Student: The target is Exosporium leader peptide: MGTFIDGRTSQNASTANSIAIPITVLNTPQLFGQIGLITLGITGTPRVLLKGTLSVQLPLTLVGITITIVRGTLPTDPIVYSATSTFSLSLLAPQVITFSADDFNPPITSQLVYTAFVSSNALGTIRVGPESFDGILVGD

The starting minibinder is: DEYKEAARIAKKLIKAYEGKPVTYKGLDLTIQSVIYNPEEKTVHFLAIDKDGNPYRFTIPLDELDV

A model of the two together, with the target as the first chain:
Amino acid sequence: MGTFIDGRTSQNASTANSIAIPITVLNTPQLFGQIGLITLGITGTPRVLLKGTLSVQLPLTLVGITITIVRGTLPTDPIVYSATSTFSLSLLAPQVITFSADDFNPPITSQLVYTAFVSSNALGTIRVGPESFDGILVGD
Amino acid sequence: DEYKEAARIAKKLIKAYEGKPVTYKGLDLTIQSVIYNPEEKTVHFLAIDKDGNPYRFTIPLDELDV
Repeated sequence: MGTFIDGRTSQNASTANSIAIPITVLNTPQLFGQIGLITLGITGTPRVLLKGTLSVQLPLTLVGITITIVRGTLPTDPIVYSATSTFSLSLLAPQVITFSADDFNPPITSQLVYTAFVSSNALGTIRVGPESFDGILVGD
Repeated sequence: DEYKEAARIAKKLIKAYEGKPVTYKGLDLTIQSVIYNPEEKTVHFLAIDKDGNPYRFTIPLDELDV
């Protein structure tokens, strides 16, 4: 049976068009979320359930949006999730990307830190909300 | 256990700061993430302003009230 240990949220925006943060450097990870899950009380096999939402207004071109989650703080830390969404048509409305990931049996430290990054291969991509990143640590 | 004591410190820091308003360098921010580095004895904050812009700053533990 799984035992809840900790849950953390990193929420930048709850509604559409409530922020406007440009992704200014092509193919370069930009942080949009970070959580540190407390491991106190963990027994058995640790598992982390991760999810989030990222919303982008896209330029009128073919765009690839890559979301990466690392265990750690830096883009070079171990990757636990990476996926690219491709948008092939000009879009008048922001595109909402929801994602989920798991980290099974990570090494136990005082906090299990997860950081979410986004990159775009096209100039003119803007993060506009909603935007959030969350995690739940389960033991046993 | 060394990591368990660091986890207790991190838990106290989260209780004190996560989700709370803070003024940093004249900016009104809301704290999103609190990460304790036990080797450095420092606390790493991620915070956002009203427009969603992120700010990261590090404060020594002994300068914080926990």

Tutor: Every structure and effect here comes from prediction, and no binding has been measured.

Student: Rate the first mutant: R to W at position 8, K to M at 11 and S to L at 33. Helps, hurts or neutral?

Tutor: It hurts predicted binding badly. On the binder's helix, W8 keeps arginine's contact with target L40, and M11 settles against target I38 and L40. On its second strand, L33 adds target I35 to serine's contact with Q34. But binder L46 loses target L31, so the extra bulk may shift the fit. The starting design remains our reference.

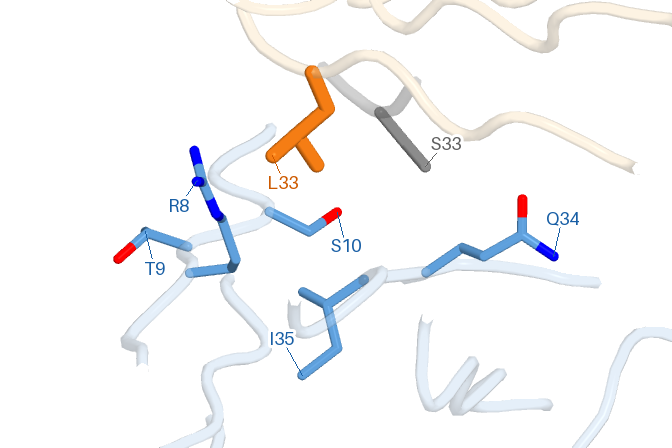
S to L at position 33 near target Q34 and I35, with the old side chain gray, the new one orange and target residues blue. Each close-up shows one of several predicted models, with close polar atoms joined by dashes; a bond that most other predictions lack is treated as absent in the text.

Student: Would K to I at position 4, Y to Q at 36 and R to I at 56 bind less well than the reference?

Tutor: No, about as well in the prediction, so the reference stays. Binder position 36 hydrogen-bonds to target Q111 through its backbone, which probably explains why the ring is dispensable. Position 4 still only grazes target L40, and position 56 loosens its contact with target L31.

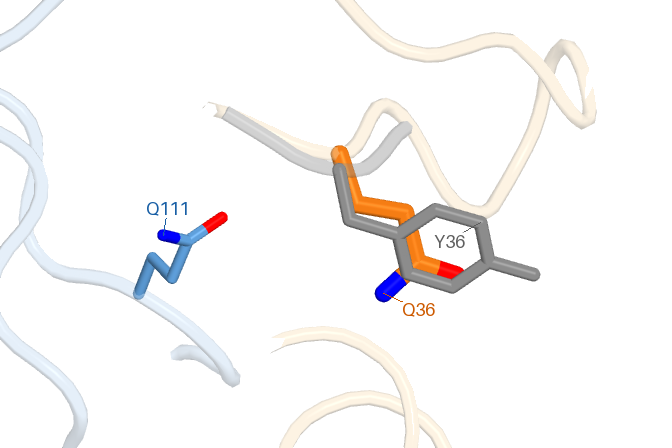
Y to Q at position 36, beside target Q111.

Student: How's binding affected by R to I at position 8, A to F at 10 and I to L at 48?

Tutor: Very negatively, by prediction: no reliable complex emerges. In the reference, binder R8, A10 and I48 rest on target L40, Q111 and N12, respectively. A ring may not fit where alanine sits, but any of these swaps could be responsible.

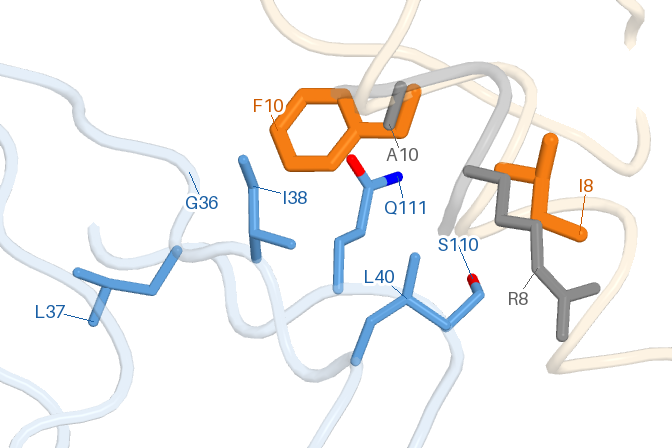
A to F at position 10 and R to I at 8, with target I38, L40 and Q111.

Student: Do K to R at position 4 and I to T at 35 leave binding unchanged?

Tutor: No, predicted binding falls steeply. Binder R4 skims target L40 as lysine did. T35, on the second strand, keeps target V113 and adds Q111. The contacts don't explain the fall, though polar threonine may suit a valine neighbour less than isoleucine does.

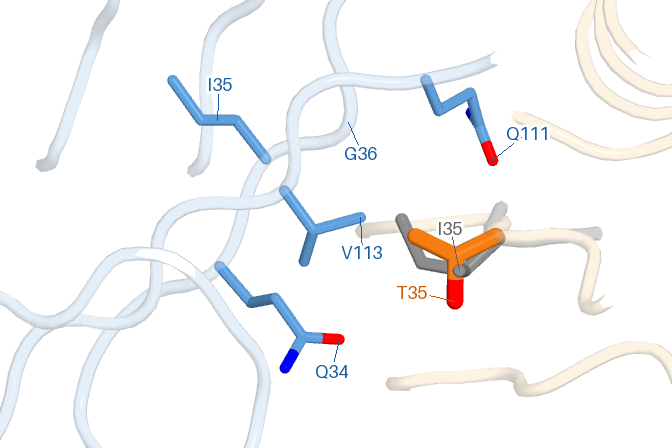
I to T at position 35, near target Q111 and V113.

Student: Any binding penalty from L to Y at position 46 and P to D at 54?

Tutor: None; it's a predicted bonus, and this mutant becomes the reference. On the binder's third strand, L46 touched target L31. Tyrosine lies against target L31, G33 and Q34 and hydrogen-bonds to N12 and the F32 backbone. On the fourth strand, P54 had no stable partner, whereas aspartate forms a salt bridge with target R127. Binder Q32 also gains a hydrogen bond to target N12. Either swap, or both, could supply the gain.

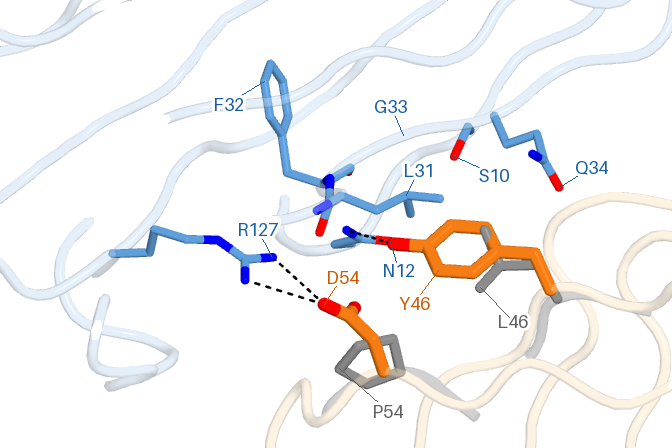
L to Y at position 46 and P to D at 54, with target N12, L31, F32 and R127.

Student: I'm worried S to T at position 33 and I to H at 35 might wreck binding. Should I be?

Tutor: Yes, binding is predicted to worsen. Binder T33 keeps the hydrogen bond that serine now makes to the target's Q34 backbone, and presses on target Q34 and I35. H35 keeps target V113 but loses isoleucine's contact with Q34, while binder Y3 loses target T109. Again, a more polar residue may be unwelcome at 35.

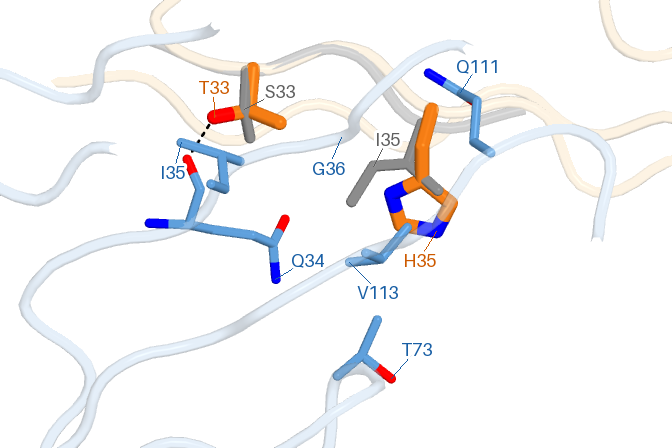
I to H at position 35 and S to T at 33, near target Q34, I35 and V113.

Student: Rate Y to F at position 46, D to R at 51 and N to I at 53: helps, hurts or neutral?

Tutor: It hurts, the model says. Binder F46 still meets target L31 and G33, but loses Q34 and the hydrogen bonds to N12 and F32. Binder Q32 loses target N12 too. Positions 51 and 53 barely reach the target before or after, so the missing hydroxyl is the likeliest cause.

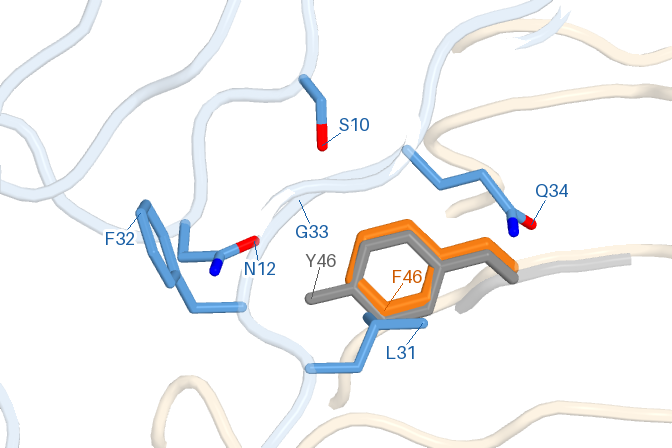
Y to F at position 46, among target N12, L31, F32 and G33.

Student: Would A to M at position 6, I to L at 48 and D to K at 54 bind less well than the reference?

Tutor: Yes, much less well by prediction, with no trustworthy pose. Binder A6 only brushed target S110, and I48 rested on target N12. Lysine at 54 would put a positive charge where aspartate paired with target R127. Repulsion is plausible, though leucine at 48 also featured in the earlier mutant without a pose.

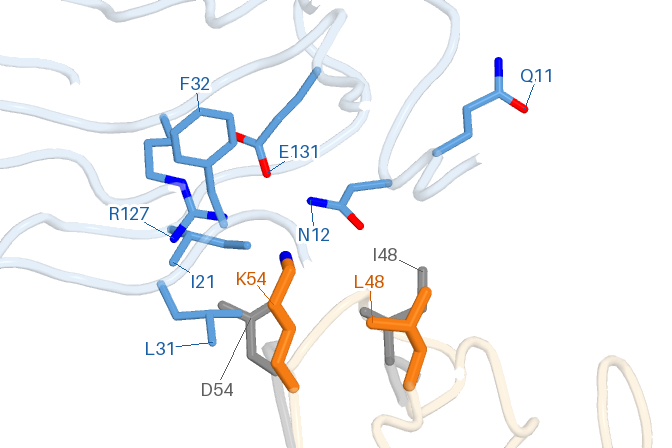
D to K at position 54 and I to L at 48, with target N12 and R127.

Student: How's binding affected by A to L at position 7 and E to K at 18?

Tutor: Negatively, with a large predicted loss. In the binder's loop, K18 trades glutamate's salt bridge with target R8 for a hydrogen bond to the target's T9 backbone. L7 touches target L40 and S110 as alanine did, but its helix neighbours K4 and R8 lose L40. Leucine may wedge the helix away, and the charge reversal may add to the cost.

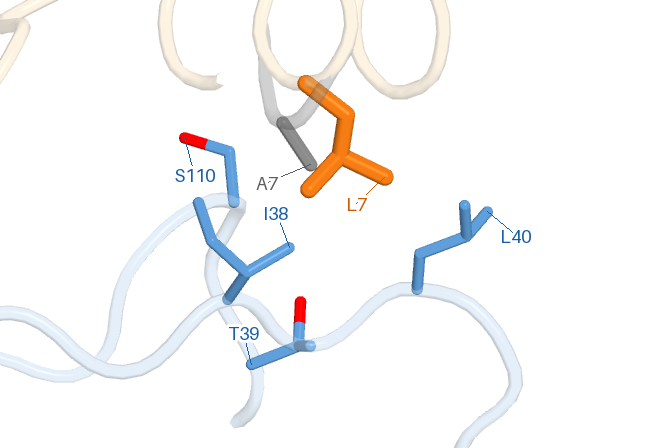
A to L at position 7, beside target L40 and S110.

Student: Do Y to W at position 3, A to D at 10 and Q to H at 32 leave binding unchanged?

Tutor: No, predicted binding drops sharply, and the binder finds no dependable placement. Its Y3 lay along target I108, T109 and S110, A10 sat against target Q111, and Q32 hydrogen-bonded to target N12 and the Q11 backbone. A larger ring, a partly buried charge or lost hydrogen bonds could each matter.

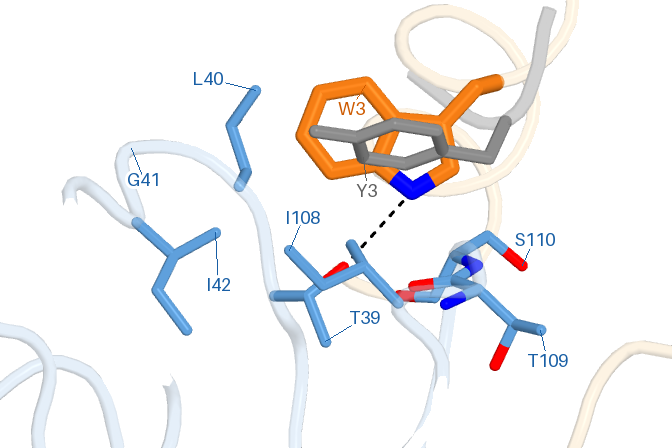
Y to W at position 3, by target I108, T109 and S110.

Student: Any binding penalty from A to M at position 6, K to R at 11 and E to K at 18?

Tutor: Yes, a heavy predicted penalty, with no credible pose. Binder A6 and K11 had only glancing contacts, with target S110 and with I38 and L40, respectively. Lysine at 18 again removes the partner of target R8, making it a suspect, but methionine at 6 has also appeared in a poor mutant.

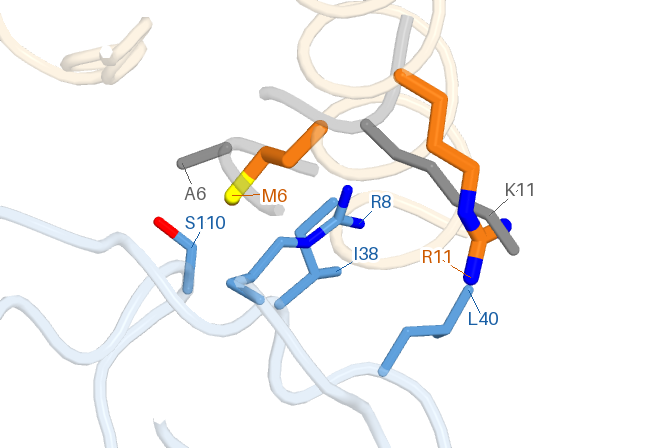
K to R at position 11 and A to M at 6, near target I38, L40 and S110.

Student: Should I worry about S to N at position 33 and Y to I at 46?

Tutor: Yes, binding is expected to weaken. Binder N33 keeps its bond to the target's Q34 backbone and adds one to the T9 backbone. But I46 merely grazes target Q34, giving up tyrosine's packing and hydrogen bonds, and binder Q32 again loses target N12. That strengthens the case for tyrosine.

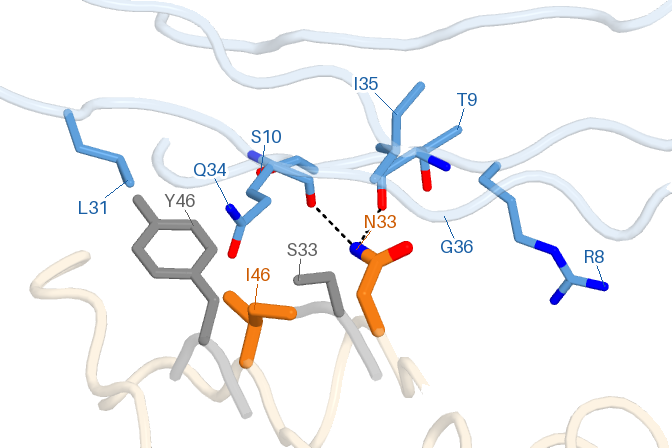
S to N at position 33 and Y to I at 46, with target T9, L31 and Q34.

Student: Rate A to I at position 10, S to D at 33 and N to S at 53: helps, hurts or neutral?

Tutor: It hurts severely in the prediction. Binder I10 reaches target I38 as well as Q111, D33 bonds to the target's backbone at G36 instead of Q34, and position 53 stays peripheral. New contacts appear elsewhere, but binder A7 loses target S110 and binder R8 loses target L40. Bulk at 10 or charge at 33 may be displacing the helix.

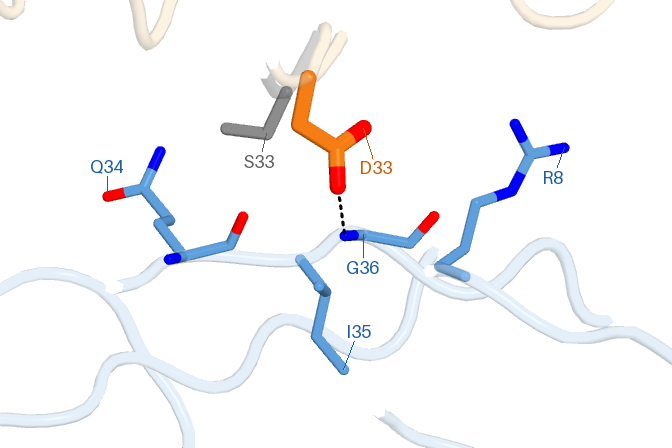
S to D at position 33, near target Q34, I35 and G36.

Student: Would K to E at position 11 and N to T at 53 bind less well than the reference?

Tutor: No, predicted binding is about the same, so we keep the reference. Binder position 11 still just skims target I38 and L40, and 53 skims target I21. Even a charge reversal seems tolerable at such a light contact.

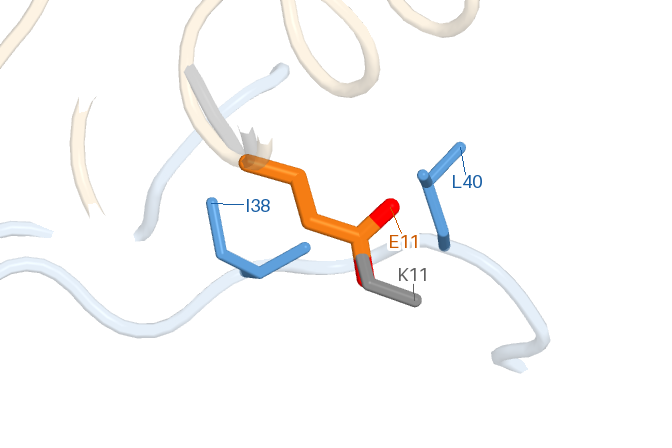
K to E at position 11, near target I38 and L40.

Student: How's binding affected by K to R at position 4, Q to R at 32 and I to V at 35?

Tutor: Negatively, according to the model. Binder position 4 keeps its contact with target L40. R32 still bonds to the target's Q11 backbone but loses N12, and the shorter V35 holds target V113 but loses Q34. Either loss could contribute.

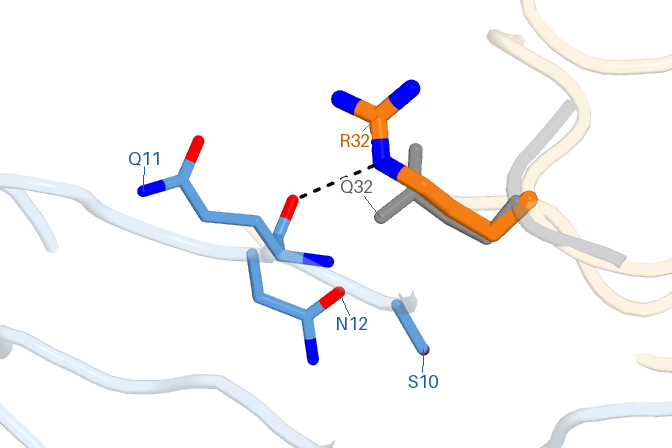
Q to R at position 32, beside target Q11 and N12.

Student: Do Y to M at position 3, G to A at 52 and R to L at 56 leave binding unchanged?

Tutor: No, predicted binding goes up, and this becomes the reference. Binder M3 covers target I108, T109 and S110 as tyrosine did. On the fourth strand, A52 rests on target I19, which glycine hardly reached, and L56 replaces arginine against target L31. Both offer nonpolar surface to nonpolar partners, although no swap can be credited alone.

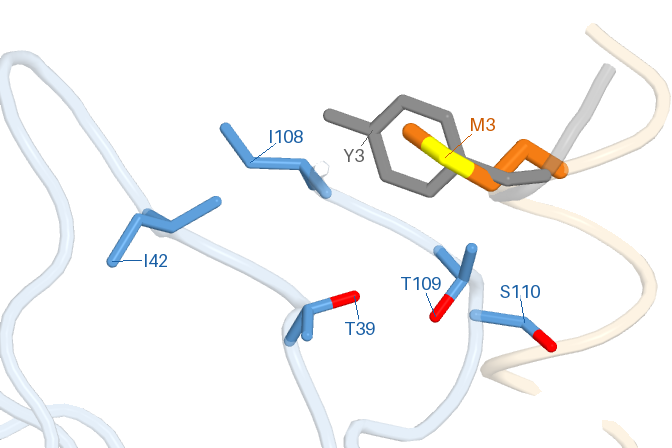
Y to M at position 3, along target I108, T109 and S110.

Student: Any binding penalty from R to L at position 8 and E to K at 40?

Tutor: None predicted, and no bonus either, so the reference stands. Binder L8 touches target L40 as arginine did, suggesting the charge is unnecessary. Binder position 40 has no lasting contact either way. Binder S33 loses a hydrogen bond to target Q34 at no evident cost.

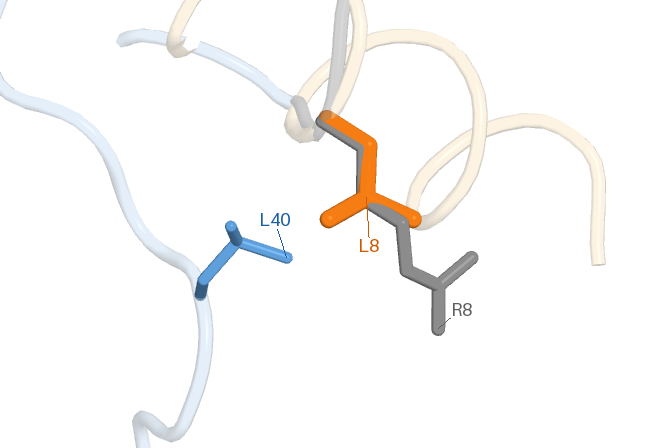
R to L at position 8, against target L40.

Student: Which design is best overall?

Tutor: The one carrying M3, Y46, A52, D54 and L56. It has a confidently modelled interface and is predicted to bind far better than the start: DEMKEAARIAKKLIKAYEGKPVTYKGLDLTIQSVIYNPEEKTVHFYAIDKDANDYLFTIPLDELDV

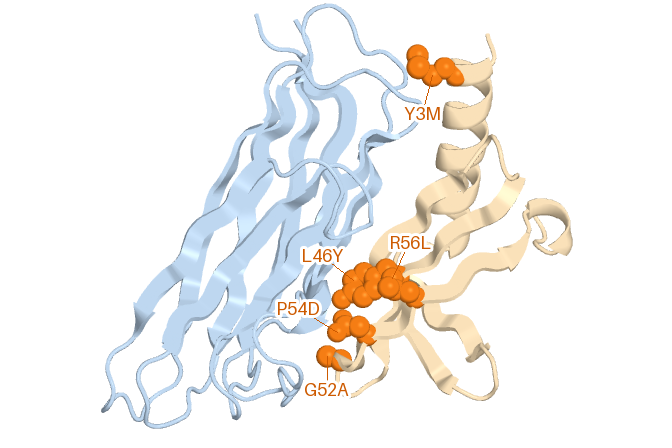
The final complex, with the target pale blue, the binder pale orange and side chains changed from the start as orange spheres.

Student: So what does this target want from a binder?

Tutor: The predictions favor a strand whose backbone, at binder positions 34 and 36, hydrogen-bonds to target Q111. Along it, they prefer glutamine at 32 for target Q11 and N12, a small serine at 33 for Q34, and isoleucine at 35 for Q34 and V113. Tyrosine at 46 supplies a ring for target L31 and G33 and a hydroxyl for N12, which binder I48 also touches.

They also favor acids at binder 18 and 54, facing target R8 and R127, and nonpolar side chains at 3, 14, 52 and 56, against target I108, I38, I19 and L31, respectively. Alanines at 7 and 10 probably let the helix sit close.

Most swaps came in groups, so the cautions are inferences: avoid bulk at 7 and 10, positive charge at 18 and 54, larger residues at 33, polar ones at 35, and losing the tyrosine at 46.